A leucine on one helix of the target, a DUF982 domain-containing protein from an unclassified Mesorhizobium, lay among aromatic side chains of the starting antibody Fv. All structures and binding outcomes here were computed, not measured.

Target sequence: MATHWFSPPVYVRTDRPGVTYGCNSVEGAAEELLKWTKMGPKWRKAVQVCIDAVEDRATPEEARKAFEAAAKEEGMLLPQ

Starting design: VH: QVQLKQSGPGLVQPSQSLSITCTVSGFSSTYSLDHWVRQSPGKGLEWLGVIYSFGYARYNTPFTSRLSINKDNSKSQVFFKMNSLQSNDTAIYYCARYNLNPKLGEVYWGQGTLVTVSA VL: DILLTQSPVILSVSPGERVSFSCRASQSIYDEVHWYQQRTNGSPRLLIKYASTRASGIPSRFSGSGSGTDFTLSINSVESEDIADYYCQQTFSIPLTFGAGTKLELK

Binder residues carry HC or LC for the heavy or light chain, each numbered sequentially; unmarked residues belong to the target. Initially, HC Tyr52, HC Phe54 and HC Tyr56 surrounded that leucine, Leu34. The LC lay along the loop from Thr37 to Gly40 and formed a salt bridge with Arg44.

## Trial 1

Mutating HC tyrosine 31 to leucine greatly weakened predicted binding. The CDR-H1 tyrosine had rested against Gln48, Ile51 and Asp52 and hydrogen-bonded to Asp52. A leucine side chain cannot make that bond, but the variant could not be placed reliably, leaving its contacts unknown.

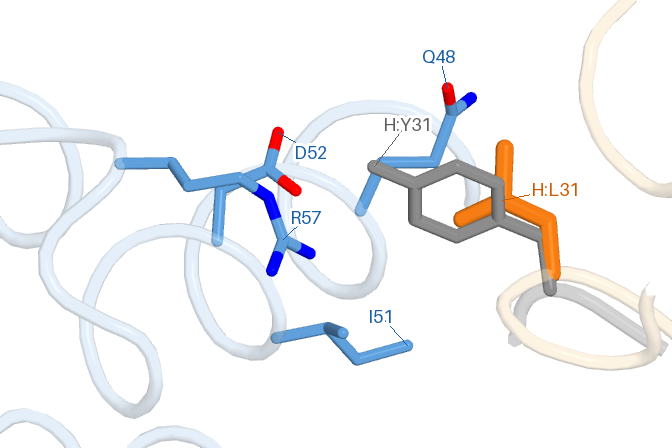
HC tyrosine 31 (gray) to leucine (orange), overlaid on the earlier pose, with target Gln48, Ile51, Asp52 and Arg57 in blue. These views use one predicted model apiece and draw its polar contacts as dashes; the description keeps to bonds found in a majority of the models.

## Trial 2

For HC threonine 30 to tyrosine, HC asparagine 101 to aspartate and HC proline 102 to isoleucine, the model indicated improved binding. In CDR-H3, a marginal contact gave way to HC Asp101 hydrogen-bonding to Gln48, touching Ile51 and pairing with Arg57, despite the nearby negative Asp52. HC Ile102 added a backbone hydrogen bond to Gln48, while HC Tyr30 made no lasting contact. The polar bonds plausibly helped, though no mutation was isolated. This became the running best.

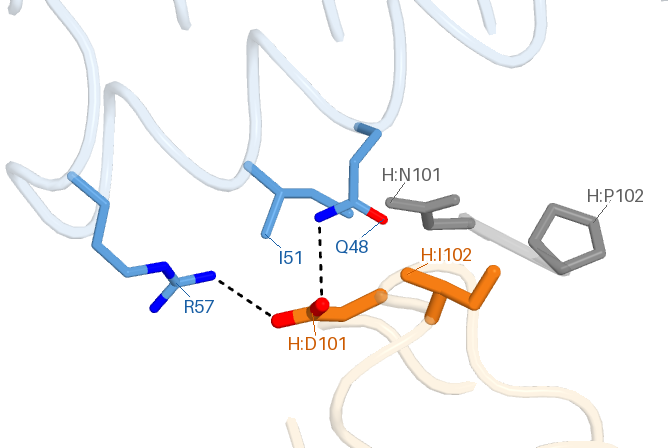
HC asparagine 101 to aspartate and HC proline 102 to isoleucine in the new pose, with Gln48, Ile51 and Arg57.

## Trial 3

The variant with HC tyrosine 56 to phenylalanine, HC isoleucine 102 to glutamate, LC tyrosine 30 to glycine and LC serine 93 to asparagine lost predicted affinity. The pose shifted, and the HC 56 ring moved from Lys35 to Leu34. LC Gly30 gave up packing against Pro41 and Glu73, the hydrogen bonds from HC 101 and HC 102 to Gln48 disappeared, and LC 93 stayed peripheral. Any of these losses could have contributed.

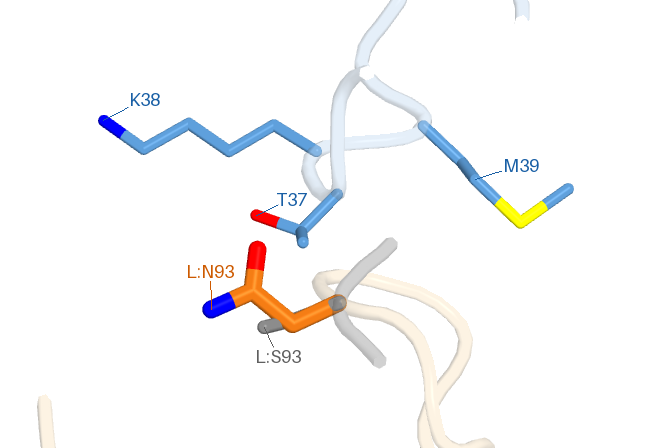
LC serine 93 to asparagine beside Thr37, Lys38 and Met39.

## Trial 4

Mutating HC leucine 33 to tyrosine strengthened predicted binding. Neither residue contacted the target consistently, so the effect was probably indirect, perhaps through the shape of CDR-H1. HC Tyr30 reached Arg57, and HC Tyr31 left Glu55, where it had sat since trial 2, to regain Gln48 and its bond to Asp52. HC Asp101 lost its bond to Gln48. The mutation was carried forward.

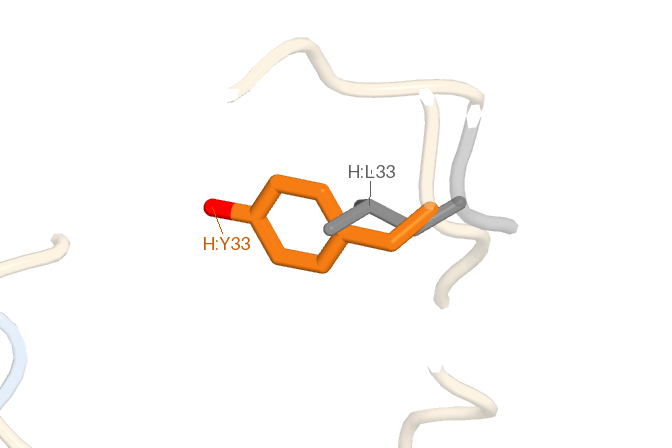
HC leucine 33 to tyrosine in the new pose, with no target residue near enough to draw.

## Trial 5

For HC tyrosine 31 to leucine, HC lysine 103 to tyrosine and LC phenylalanine 92 to tyrosine, the model indicated severely impaired binding. LC Tyr92 added a hydrogen bond to Glu74, but HC Leu31 kept only Ile51, and HC Leu100 lost Trp43, Val47 and a backbone bond to Gln48. HC 103 remained out of steady contact. The HC losses apparently outweighed the new bond.

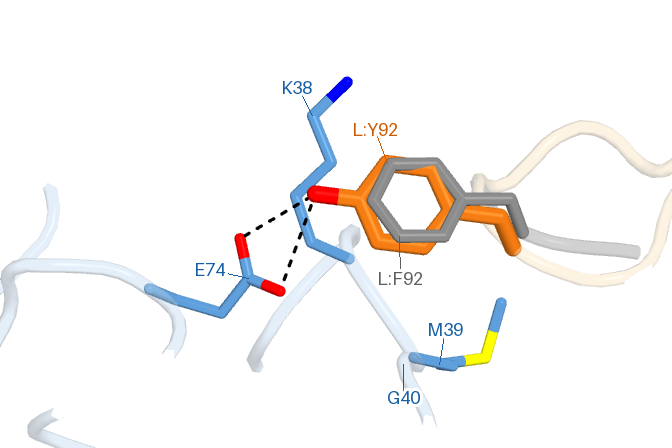
LC phenylalanine 92 to tyrosine with Lys38, Met39, Gly40 and Glu74.

## Trial 6

The variant with HC tyrosine 31 to phenylalanine, HC tyrosine 52 to tryptophan, HC serine 53 to aspartate and HC aspartate 101 to lysine lost much of its predicted affinity. Lacking a hydroxyl, HC Phe31 made no bond to Asp52. HC Lys101 paired with Glu55 but sat near the positive Arg57. HC Trp52 retained Leu34 and Trp43, and HC Asp53 found no partner. The missing bond and charge repulsion were both possible causes.

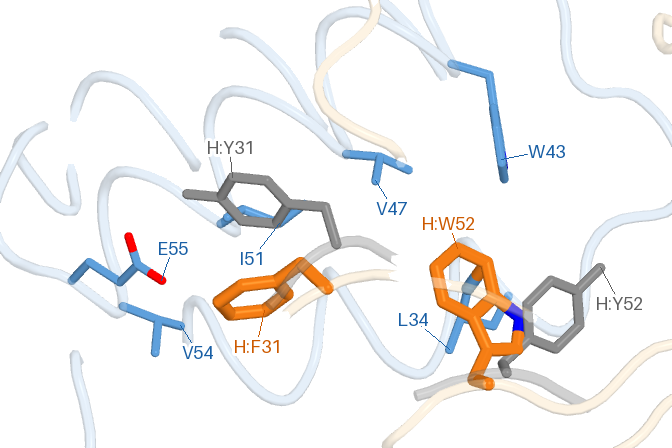
HC tyrosine 31 to phenylalanine and HC tyrosine 52 to tryptophan in the new pose, with Leu34, Trp43, Ile51, Val54 and Glu55.

## Trial 7

Mutating HC phenylalanine 54 to tyrosine sharply weakened predicted binding. The CDR-H2 phenylalanine had covered Ala30, Leu34, Ile51 and Val54, whereas tyrosine held only Leu34. This nonpolar patch probably accommodated the hydroxyl poorly, since burying one without a hydrogen-bond partner is costly.

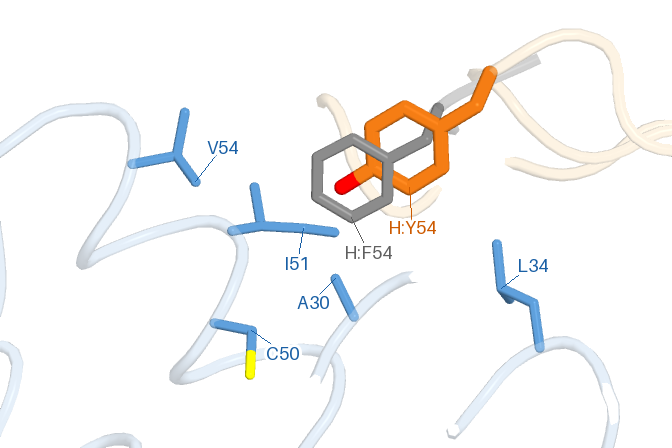
HC phenylalanine 54 to tyrosine with Ala30, Leu34, Ile51 and Val54.

## Trial 8

For HC tyrosine 56 to histidine and HC lysine 103 to tyrosine, modelled binding was much poorer. Histidine preserved the Leu34 contact, and HC Tyr103 only grazed Arg44. Although HC Tyr33 gained Val47, HC Leu100 lost its packing against Trp43, Val47 and Gln48, suggesting a disturbed CDR-H3.

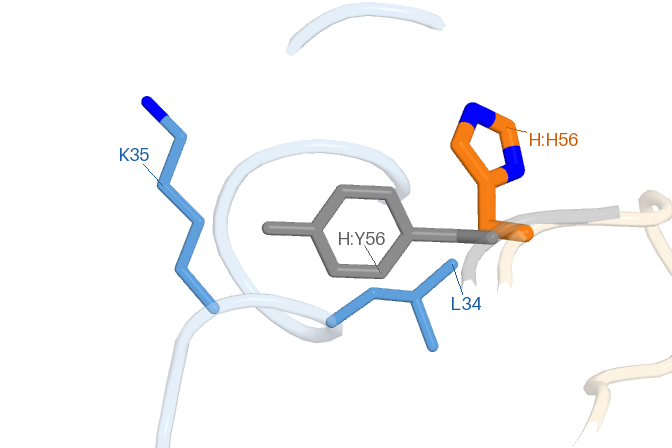
HC tyrosine 56 to histidine beside Leu34 and Lys35.

## Trial 9

The HC tyrosine 31 to leucine variant, now built on the trial 4 design, lost predicted affinity. Leucine kept Ile51 but exchanged Gln48 and Asp52 for Ala30 and Leu34, while HC Tyr30 moved from Arg57 to Ile51 and Val54. The new hydrophobic contacts may explain why the penalty was milder than in trial 1.

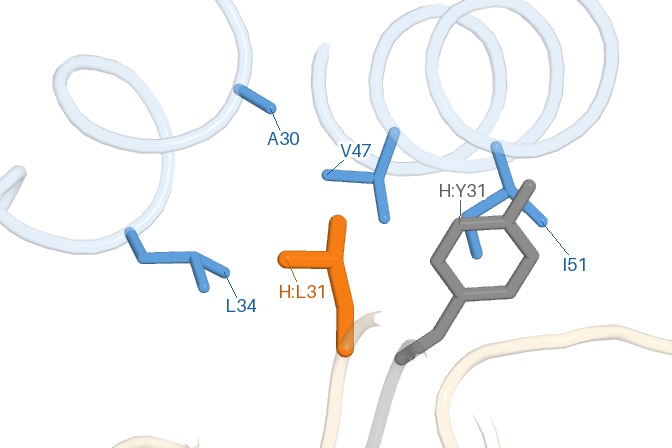
HC tyrosine 31 to leucine in the new pose, with Ala30, Leu34, Val47 and Ile51.

## Trial 10

Mutating HC lysine 103 to tyrosine alone greatly weakened predicted binding. Neither side chain held a steady contact, and only the packing of HC Leu100 against Gln48 was lost, so the contacts did not explain so large a drop. The mutation may also have burdened trials 5 and 8.

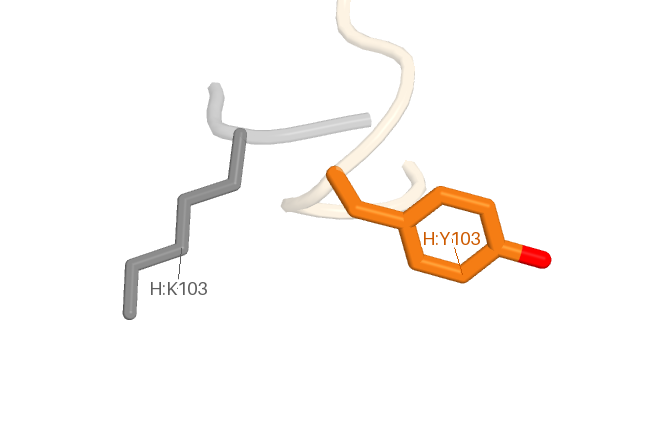
HC lysine 103 to tyrosine in the new pose, with no target residue within drawing distance.

## Trial 11

For HC tyrosine 52 to methionine, the model indicated strongly impaired binding. Methionine retained Leu34 but lost Trp43, and CDR-H1 gave up its contacts with Arg57 and Gln48 and its bond to Asp52. The flexible side chain seemingly removed the ring's support without supplying a new interaction of its own.

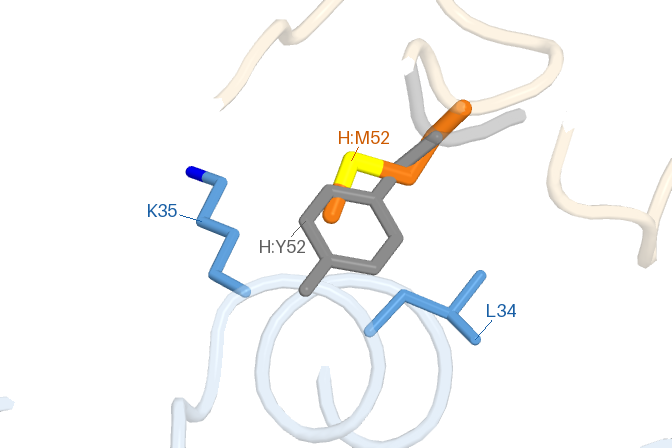
HC tyrosine 52 to methionine in the new pose, with Leu34 and Lys35.

## Trial 12

The variant with HC tyrosine 52 to asparagine, HC arginine 58 to glutamate and LC serine 93 to aspartate suffered a large loss of predicted affinity. No dependable binding arrangement emerged. HC Arg58 had hydrogen-bonded to the backbone of Leu34, Lys35 and Trp36, and glutamate cannot donate such bonds. That was a plausible cause, though it was not tested separately.

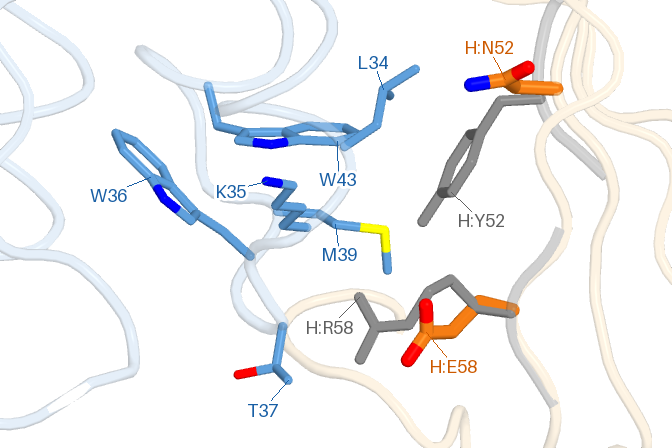
HC tyrosine 52 to asparagine and HC arginine 58 to glutamate, overlaid on the earlier pose, with Leu34, Lys35, Trp36 and Trp43.

## Trial 13

Mutating HC tyrosine 52 to asparagine and LC phenylalanine 92 to tyrosine strengthened predicted binding. HC Asn52 gave up Trp43 but hydrogen-bonded to the Leu34 backbone, as did HC Tyr33. LC Tyr92 kept the backbone bond to Met39 and added a hydrogen bond to Glu74. The pose shifted, taking HC Tyr31 from Gln48 and Asp52 toward Ala30 and Leu34. Each mutation had appeared in a losing combination, and neither was tried alone. The pair entered the running best.

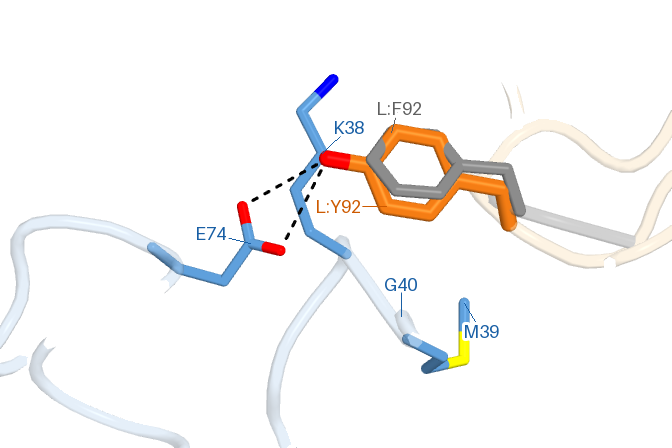
LC phenylalanine 92 to tyrosine beside Lys38, Met39, Gly40 and Glu74.

## Trial 14

For HC serine 53 to tryptophan, HC phenylalanine 54 to lysine and LC tyrosine 50 to glutamine, modelled binding fell steeply. HC Trp53 leaned on Leu34, and LC Gln50 retained Arg44. HC Lys54 formed a salt bridge with Glu31 but surrendered Ala30 and Leu34, which HC Tyr31 also lost, and HC Tyr33 lost its backbone bond. The charge pair apparently could not replace that network.

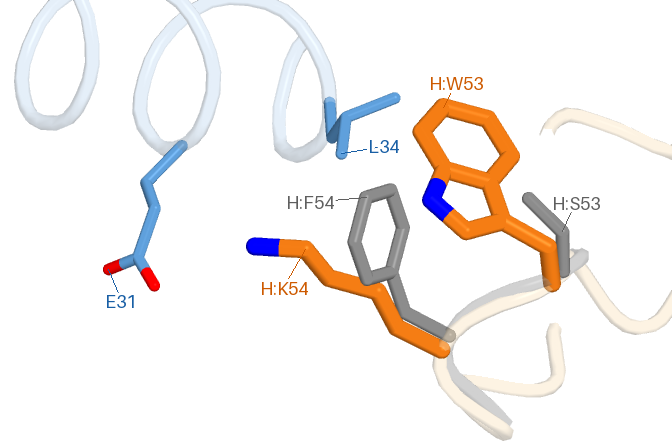
HC phenylalanine 54 to lysine and HC serine 53 to tryptophan in the new pose, with Glu31 and Leu34.

## Trial 15

The variant with HC tyrosine 31 to arginine, HC tyrosine 33 to tryptophan and HC isoleucine 102 to valine had far lower predicted affinity. Its position on the target was uncertain, as was the cause. Arginine brought charge to a position facing Ala30, Leu34 and Ile51, while tryptophan may have been too bulky where HC Tyr33 had fitted against Leu34, Met39 and Trp43.

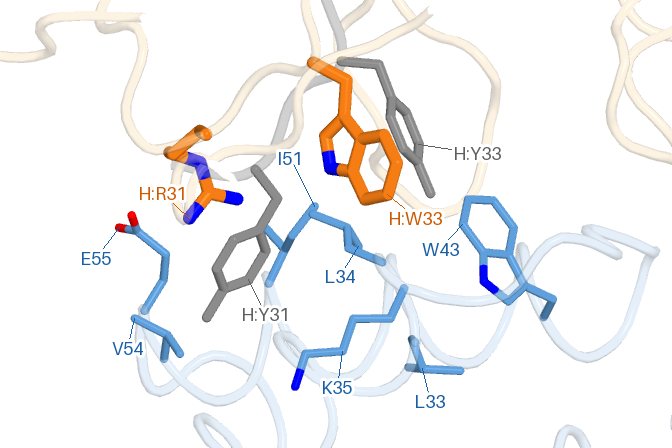
HC tyrosine 33 to tryptophan and HC tyrosine 31 to arginine, overlaid on the earlier pose, with Leu34, Trp43 and Ile51.

## Trial 16

Mutating HC tyrosine 31 to leucine, HC tyrosine 56 to histidine, HC tyrosine 98 to glutamine and LC threonine 91 to leucine strengthened predicted binding. HC Leu31 kept Ala30, Leu34 and Ile51, and HC His56 kept Lys35 and the hydrogen bond to Glu31. HC Gln98 stayed clear of the target, and LC Leu91 only brushed Met39. HC Tyr30 gained Ile51 while HC Lys103 lost a salt bridge to Asp52, leaving the improvement largely unexplained. Leucine was probably tolerated now because HC 31 no longer had an Asp52 bond to lose. All these mutations were kept.

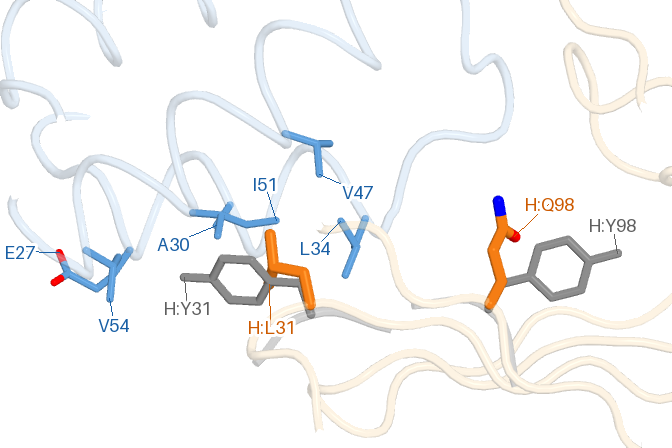
HC tyrosine 31 to leucine and HC tyrosine 98 to glutamine, with Ala30, Leu34, Val47 and Ile51.

## What the predictions favored

The best design combined the mutations of trials 2, 4, 13 and 16. It had a confidently modelled interface and was predicted to bind far better than the start.

Final design: VH: QVQLKQSGPGLVQPSQSLSITCTVSGFSSYLSYDHWVRQSPGKGLEWLGVINSFGHARYNTPFTSRLSINKDNSKSQVFFKMNSLQSNDTAIYYCARQNLDIKLGEVYWGQGTLVTVSA VL: DILLTQSPVILSVSPGERVSFSCRASQSIYDEVHWYQQRTNGSPRLLIKYASTRASGIPSRFSGSGSGTDFTLSINSVESEDIADYYCQQLYSIPLTFGAGTKLELK

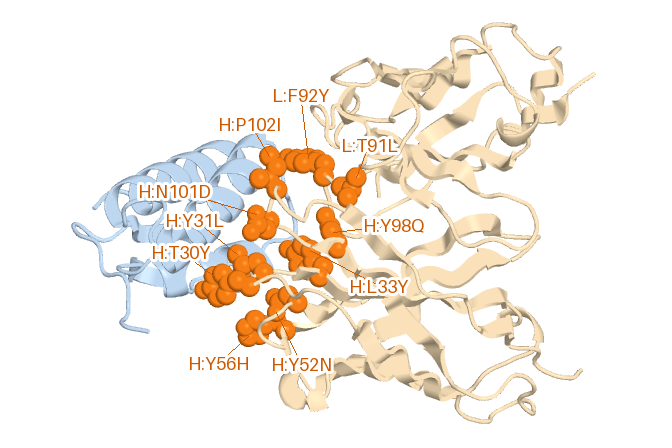
The final complex, with the target pale blue, the binder pale orange and side chains that differ from the start as orange spheres.

The predictions favored nonpolar cover for Ala30, Leu34, Trp43, Val47 and Ile51, shared among HC Tyr30, HC Leu31, HC Tyr33, HC Phe54 and HC Leu100. They also favored hydrogen bonds to the target's backbone, from the side chains of HC Tyr33, HC Asn52 and HC Arg58 and the backbones of LC Tyr92 and LC Ile94. Around this core, the preferred design matched polar partners: HC His56 with Glu31, HC Arg58 with Asp15, HC Asp101 with Gln48, LC Tyr92 with Glu74, and LC Asp31 and LC Glu32 with Arg44.

The clearest substitutions to avoid, each unfavorable alone in the background tested, were tyrosine at HC 54 or HC 103 and methionine at HC 52. Positive charge at HC 31 or HC 54 and charge reversal at HC 58 fared badly too, though they were tried only in combinations. The choice at HC 31 appeared to depend on the pose: tyrosine was favored while it reached Asp52, and leucine was acceptable once the position faced the hydrophobic patch.